# Designing a nanobody against a bacterial Hsp20 family protein

Our target is a bacterial Hsp20 family protein: MADGLDLDEMIQRFRDRAHAVKSRPLPPIAGEERARFVRQAQLDYQDYAIIGDAEASLEDGILTLRIDLRHNAED

We start from this nanobody, numbered sequentially along its chain: QVQLQESGGGLVQAGGSLRLSCTTSGFIFKRFTLSWFRQAPGEEREFVGEIDWSSGSTRYADSVKGRFTISRDNAKNTFYLQMNSLKTEDTAVYYCARSYLGGGRDDEDYYHPWGQGTQVTVSS

Structure prediction before any mutation:
Amino acid sequence: MADGLDLDEMIQRFRDRAHAVKSRPLPPIAGEERARFVRQAQLDYQDYAIIGDAEASLEDGILTLRIDLRHNAED
Amino acid sequence: QVQLQESGGGLVQAGGSLRLSCTTSGFIFKRFTLSWFRQAPGEEREFVGEIDWSSGSTRYADSVKGRFTISRDNAKNTFYLQMNSLKTEDTAVYYCARSYLGGGRDDEDYYHPWGQGTQVTVSS
Repeated sequence: MADGLDLDEMIQRFRDRAHAVKSRPLPPIAGEERARFVRQAQLDYQDYAIIGDAEASLEDGILTLRIDLRHNAED
Repeated sequence: QVQLQESGGGLVQAGGSLRLSCTTSGFIFKRFTLSWFRQAPGEEREFVGEIDWSSGSTRYADSVKGRFTISRDNAKNTFYLQMNSLKTEDTAVYYCARSYLGGGRDDEDYYHPWGQGTQVTVSS
């Protein structure tokens, strides 16, 4: 079952998706439609980047993602 | 839901100083840019400056560079705009806004959410 599932590679694919969102070209639209498009892209970035920060483990067939969403100054 | 609220606006004489605050509430994922914009009557919103949450790096519009400083206080979830050597041309409603995509961008469509704005009036 776990053949081909590499946790580090899976998480990296989410980081890659987050990066790709930042490079996404905007279509030639204007006004509120443009704003909605960019807002959705920001949500996509957030979702992918959150998962990209996960510590992942797979034990007894259970995949666990631990994600620290605190933004304290320890950075 | 994330909310932004500006405060600290008011009336100040030219040459004076004023500090604005932008308080964030709700859940906030790191890796964003917080920016200040301003809008004078009859004009479009104008970029003032930004701070990257992660690095603390800042960038400013040429019209305010050297006079305005952006900082943050992570413990209070608050960002500041320190405005020194104020000029009558600085009179405007000042807004803070967030972007996950927008570091280095002056385009207001890249920012969501926005605060309600706070009025700064600089008298001669």

All the structures and binding effects we discuss are computed predictions, and none has been measured.

## 1. Positions 29 and 101

We begin with two replacements in the nanobody, phenylalanine 29 to isoleucine and leucine 101 to aspartate. Together they are predicted to destabilize the complex severely. Phe29, in CDR1, rests against the target's Gln46, Ala49, Ile50 and Leu69. Leu101, in CDR3, sits among the target's Val21, Lys22, Ala41, Gln42 and Tyr45. The variant has no reliable placement, so we can only infer a cost from losing the ring, burying a charge, or both. The starting nanobody remains our working design.

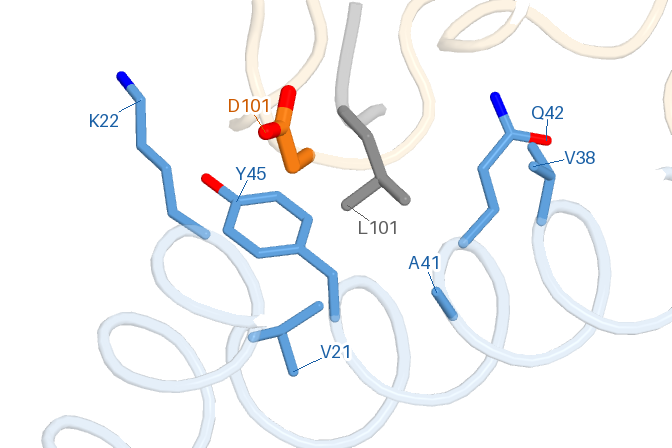
Leucine 101 (gray) to aspartate (orange), with target residues including Val21, Lys22, Ala41 and Tyr45 in blue. These views use one predicted model apiece and draw its polar contacts as dashes; the text goes by what most predictions agree on, which may be fewer bonds.

## 2. Position 53

Next comes tryptophan 53 to arginine, in CDR2, which is predicted to destabilize the complex. The tryptophan lies against the target's His71. We cannot say where arginine settles, but a flexible, charged chain may be a poor substitute for a broad ring. We keep Trp53.

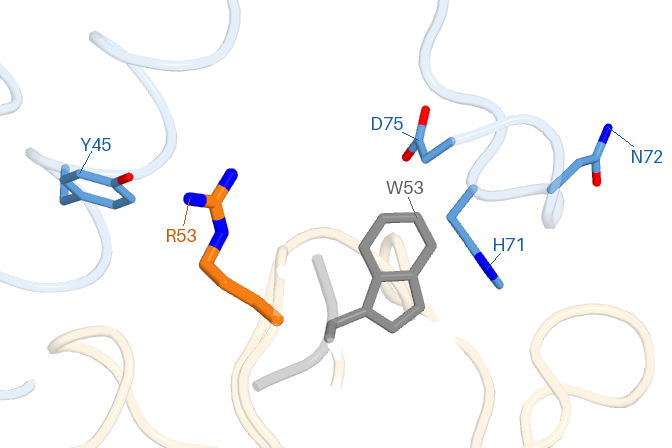
Tryptophan 53 to arginine, overlaid on the earlier design's pose, with the target's Tyr45, His71, Asn72 and Asp75.

## 3. Positions 27 and 101

Now take phenylalanine 27 to valine with leucine 101 to tyrosine. The prediction is a less stable complex. Phe27, in CDR1, touches the target's Leu69, which valine may not reach, while tyrosine may crowd the space around the target's Val21 and Ala41. The new contacts are uncertain, and we cannot divide the blame. Neither replacement stays.

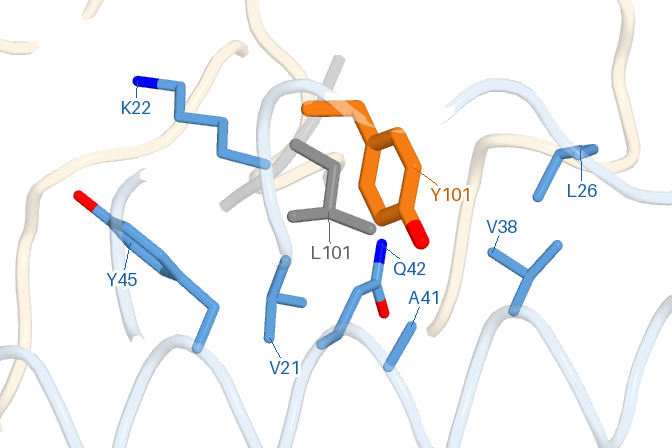
Leucine 101 to tyrosine, among the target's Val21, Lys22, Ala41, Gln42 and Tyr45.

## 4. Position 31

What about arginine 31 to isoleucine? This CDR1 replacement is predicted to destabilize the complex. Arg31 leans on the target's Tyr45 and forms a salt bridge with its Asp53. The variant's pose is unresolved, but isoleucine cannot pair with a carboxylate, which plausibly explains the loss. We keep the arginine.

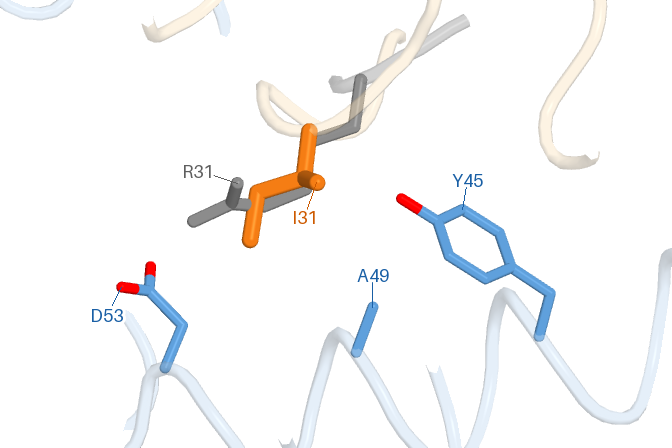
Arginine 31 to isoleucine, beside the target's Tyr45, Ala49 and Asp53.

## 5. Positions 53 and 100

This design combines tryptophan 53 to serine with tyrosine 100 to leucine. It is predicted to destabilize the complex, and we set it aside. Trp53 meets the target's His71, while Tyr100 lies along the target's Tyr45 and Gln46 and makes a backbone hydrogen bond with its Gln42. We have no dependable pose for the variant, but losing either ring could cost packing surface.

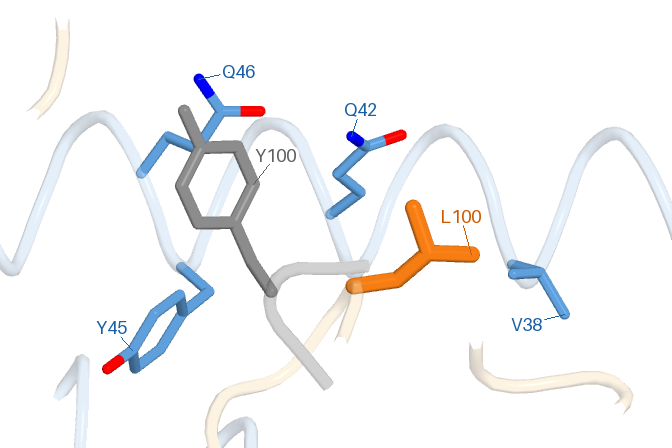
Tyrosine 100 to leucine, with the target's Val38, Gln42, Tyr45 and Gln46.

## 6. Position 109

Changing aspartate 109 to tryptophan, in CDR3, gives a predicted loss of stability. Asp109 forms a salt bridge with the target's Arg34. A neutral ring gives up that charge pairing, which may be the cost here, though the model cannot place this variant with confidence. The working design is unchanged.

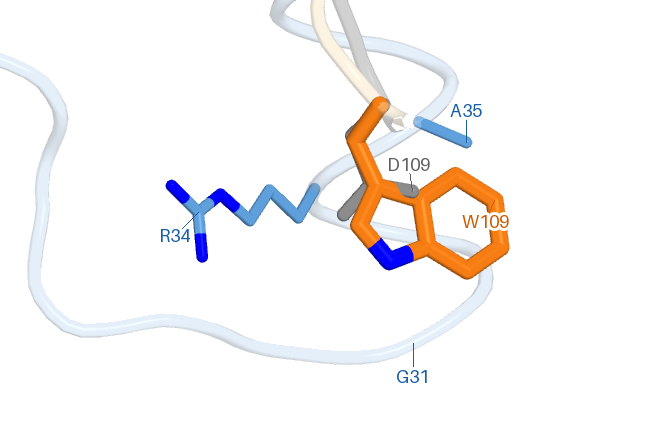
Aspartate 109 to tryptophan, near the target's Gly31, Arg34 and Ala35.

## 7. Positions 101 and 109

Here aspartate 109 to tryptophan returns, alongside leucine 101 to valine. The predicted stability of the complex is about the same as with the working design. Val101 gives up leucine's packing and only grazes the target's Lys22. Trp109 lies against the target's Arg34, and the nanobody's Tyr100 gains packing against the target's Gln42.

Notice that the same tryptophan is unfavorable alone, so context matters. The new packing may offset the losses, and neither Leu101 nor the Asp109 salt bridge looks indispensable. With no clear gain, we carry neither replacement forward.

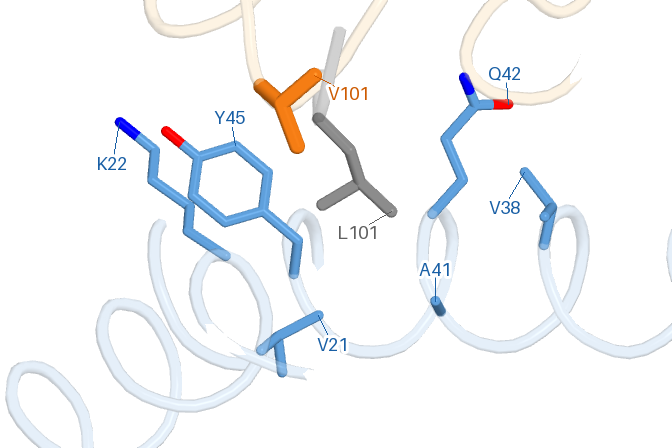
Leucine 101 to valine, with the target's Val21, Lys22, Ala41, Gln42 and Tyr45.

## 8. Position 31

We turn to arginine 31 to threonine, and the complex is predicted to be strongly destabilized. No trustworthy pose emerges. Like isoleucine, threonine cannot form the salt bridge to the target's Asp53. Being smaller and more polar, it may also offer less to the target's Tyr45, which would fit the larger penalty. Arg31 stays.

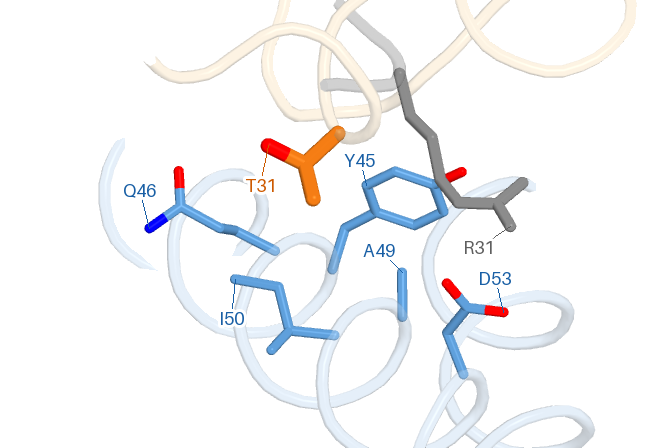
Arginine 31 to threonine, with the target's Tyr45, Gln46, Ala49, Ile50 and Asp53.

## 9. Positions 29 and 112

Consider phenylalanine 29 to tyrosine with histidine 112 to aspartate. The pair is predicted to stabilize the complex. Tyr29 preserves the ring's packing against the target's Gln46, Ala49, Ile50 and Leu69, and adds a hydrogen bond to its Asp53. Tyrosine suits such a hydrophobic patch with a polar rim.

In CDR3, His112 touches and hydrogen bonds to the target's Arg39, whereas Asp112 makes a backbone hydrogen bond with the target's Gln42. Elsewhere, the nanobody's Phe27, Tyr100 and Asp109 gain packing, its Leu101 loses some, and its Asp107 loses a salt bridge to the target's Arg34. This comparison cannot separate the replacements, and both enter the working design.

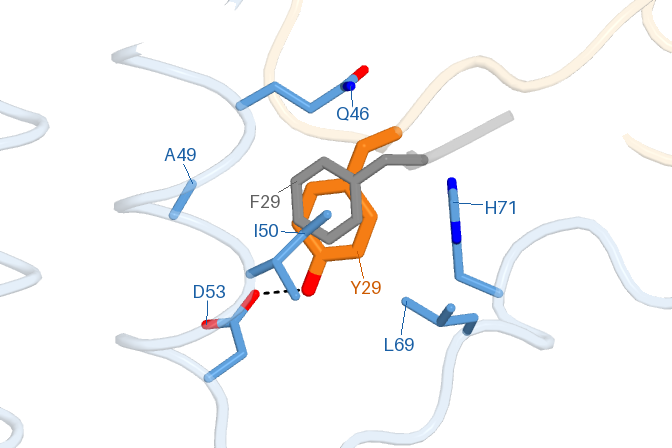
Phenylalanine 29 to tyrosine, among the target's Gln46, Ala49, Ile50, Asp53 and Leu69.

## 10. Positions 99 and 100

On that background, we change serine 99 to leucine and tyrosine 100 to threonine. Predicted stability falls sharply. Ser99 only brushes the target's Gln42, but Tyr100 lies across the target's Gln42, Tyr45 and Gln46, hydrogen bonding with the glutamines. The new arrangement is uncertain. Threonine probably cannot cover that stretch of helix, and leucine may add crowding. We keep neither.

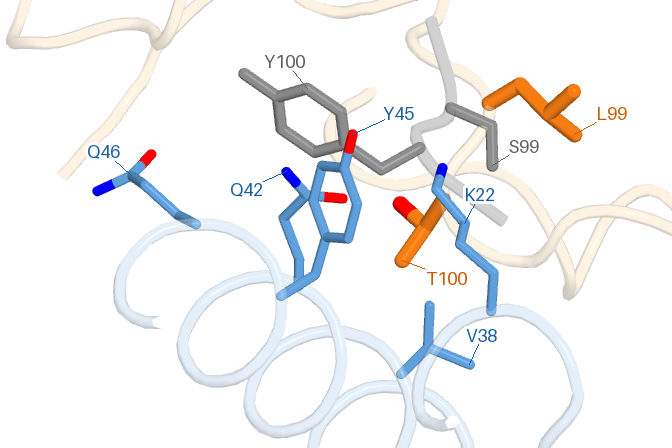
Serine 99 to leucine and tyrosine 100 to threonine, with the target's Gln42, Tyr45 and Gln46.

## 11. Positions 29 and 100

Tyrosine 29 to leucine, together with tyrosine 100 to lysine, is predicted to destabilize the complex greatly. These tyrosines cover the target's helix from Gln42 to Asp53, combining packing with hydrogen bonds. Lacking a credible pose, we infer that a smaller aliphatic group, a flexible cation, or both fail to do that job. The tyrosines remain.

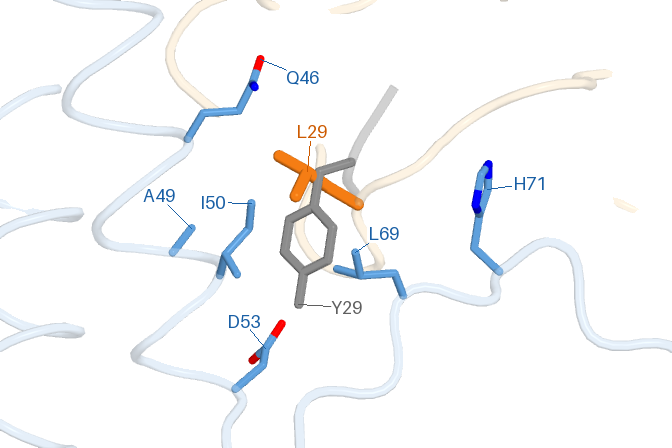
Tyrosine 29 to leucine, with the target's Gln46, Ala49, Ile50, Asp53 and Leu69.

## 12. Positions 103 and 108

Within CDR3, we now change glycine 103 to proline and glutamate 108 to proline. A more stable complex is predicted. Neither position holds a steady target contact before or after, so direct contacts do not explain it. Proline restricts the backbone and may help hold the loop in its binding shape.

Elsewhere, Leu101 regains the target's Ala41, Asp107 recovers its salt bridge to the target's Arg34, and Tyr29 gains a hydrogen bond to the target's Ala49 backbone. Phe27 loses contact with the target's Gln46 and Ile50. Both prolines join the working design.

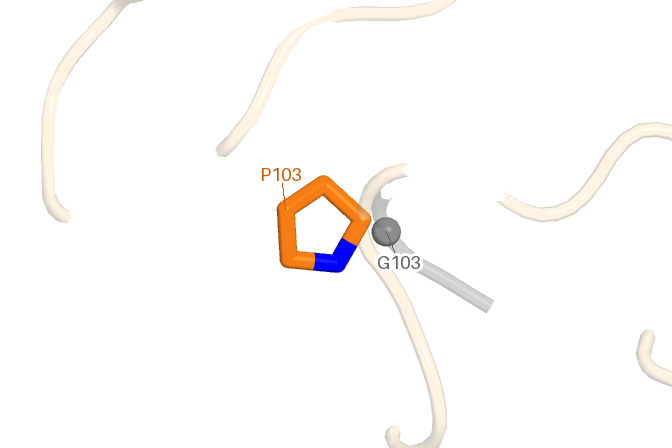
Glycine 103 to proline, with no target residue near enough to be drawn.

## 13. Positions 31 and 110

Next we pair arginine 31 to leucine with tyrosine 110 to tryptophan. The result is a large predicted destabilization, with no reliable pose. Leucine removes the salt bridge to the target's Asp53, as the earlier replacements of Arg31 do. Tyr110 rests on the target's Leu26, where tryptophan may be too bulky, though its own effect is not isolated. We discard both.

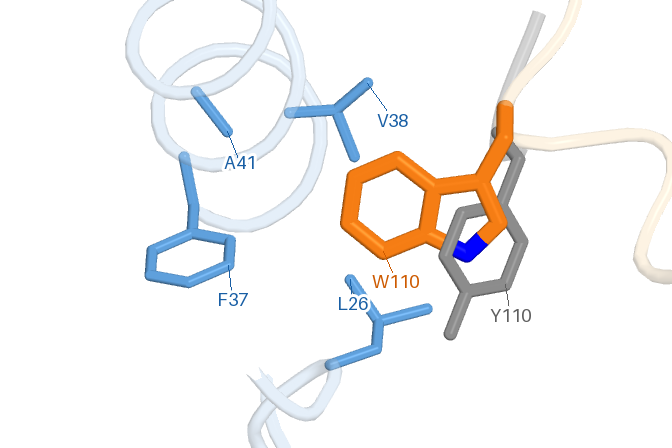
Tyrosine 110 to tryptophan, near the target's Leu26, Phe37, Val38 and Ala41.

## 14. Position 29

Suppose we change only tyrosine 29 to phenylalanine. This is predicted to destabilize the complex. The ring still meets the target's Ala49 and Ile50, but no longer its Gln46 or Leu69, and the hydrogen bonds to its Asp53 and Ala49 backbone disappear. The nanobody's Ile28 takes over from Phe27 against the target's Leu69, and Lys30 loses a salt bridge to the target's Asp75. Since only a hydroxyl is removed, we infer that it helps position CDR1. We retain Tyr29.

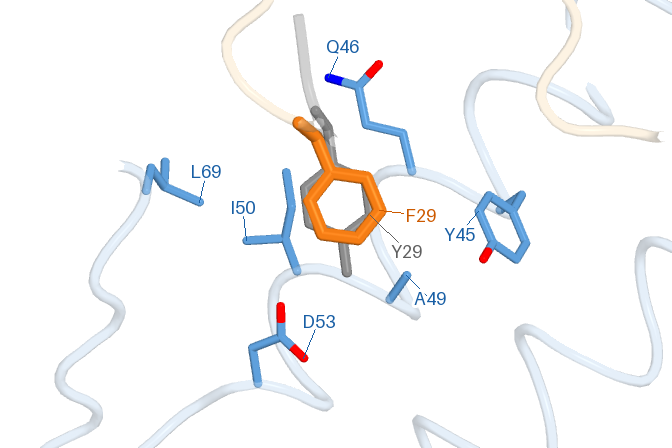
Tyrosine 29 to phenylalanine, beside the target's Gln46, Ala49, Ile50, Asp53 and Leu69.

## 15. Position 102

Glycine 102 to glutamate, in CDR3, is predicted to stabilize the complex. Glycine scarcely reaches the target's Lys22, whereas glutamate lies against it and forms a hydrogen bond with it, backbone to backbone. You might expect a salt bridge, but none is modelled, so the benefit may come from packing and backbone alignment.

The nanobody's Arg31 also gains a backbone hydrogen bond with that lysine, and Phe27 returns to the target's Gln46 and Ile50. In exchange, the nanobody's Tyr29, Arg105 and Asp107 lose their polar links to the target's Ala49, Lys22 and Arg34, respectively. Glu102 enters the working design.

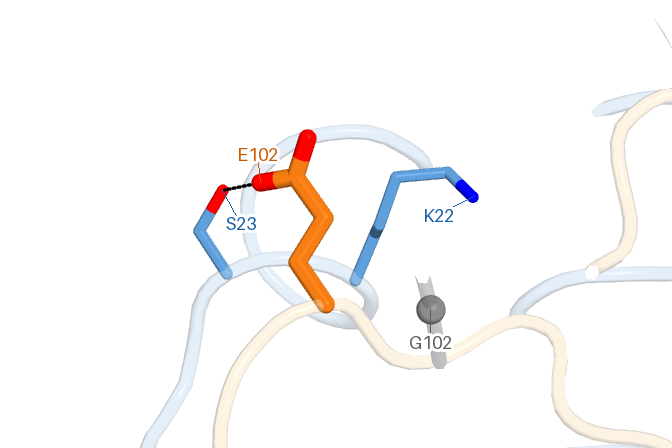
Glycine 102 to glutamate, beside the target's Lys22 and Ser23.

## 16. Position 30

In CDR1, we change lysine 30 to arginine, and the complex is predicted to lose stability. In the working design, Lys30 forms a salt bridge with the target's Asp53. Arg30 merely skims the target's Asn72, and Tyr29 loses its packing against that aspartate. The charge is unchanged, so side-chain geometry seems to matter. We keep the lysine.

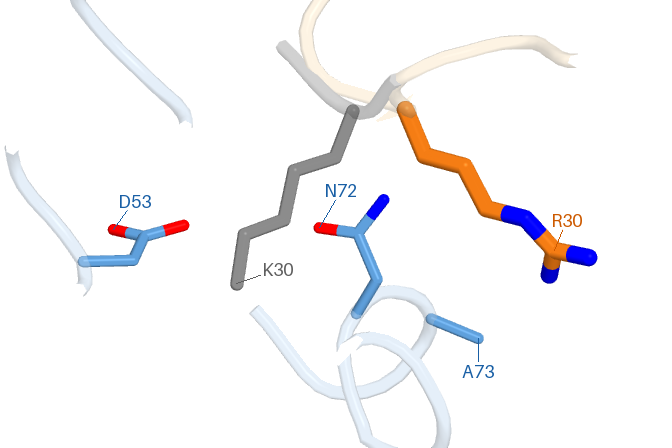
Lysine 30 to arginine, with the target's Asp53, Asn72 and Ala73.

## What this target wants

Design 15 is our best overall, carrying Tyr29, Glu102, Pro103, Pro108 and Asp112. Its complex is predicted to be far more stable than the starting one, and its interface is modelled with confidence.

Here is its sequence: QVQLQESGGGLVQAGGSLRLSCTTSGFIYKRFTLSWFRQAPGEEREFVGEIDWSSGSTRYADSVKGRFTISRDNAKNTFYLQMNSLKTEDTAVYYCARSYLEPGRDDPDYYDPWGQGTQVTVSS

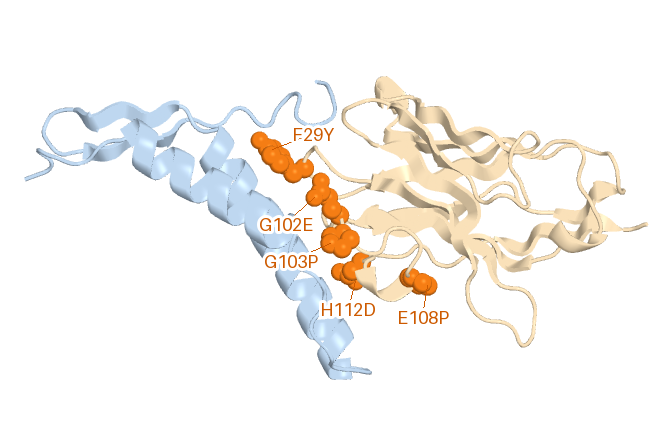
The whole final complex, with the target pale blue, the nanobody pale orange and the side chains that differ from the start as orange spheres.

In CDR1, the predictions favor aromatic rings at positions 27 and 29 against the target's Gln46, Ile50 and Leu69. They also favor surrounding the target's Asp53 with the Tyr29 hydroxyl and the positive charges of Lys30 and Arg31.

In CDR3, they favor Tyr100 along the target's Gln42, Tyr45 and Gln46, a modest aliphatic side chain at 101, and Glu102 against the target's Lys22. The prolines are favored as a pair, with Pro103 now touching the target's Ser23 and Pro25. The nanobody's Ser99 hydrogen bonds to the target's Gln42, Tyr110 meets the target's Leu26, and the acidic Asp109 and Asp112 pair with the target's Arg34 and Arg39.

The predictions argue against removing the charge at nanobody position 31 or the hydroxyl at 29, and against arginine at 30 or 53, although Trp53 is not among the final contacts. With less certainty, because these replacements come only in pairs, they also discourage losing the ring at 100, putting aspartate or tyrosine at 101, and enlarging the ring at 110.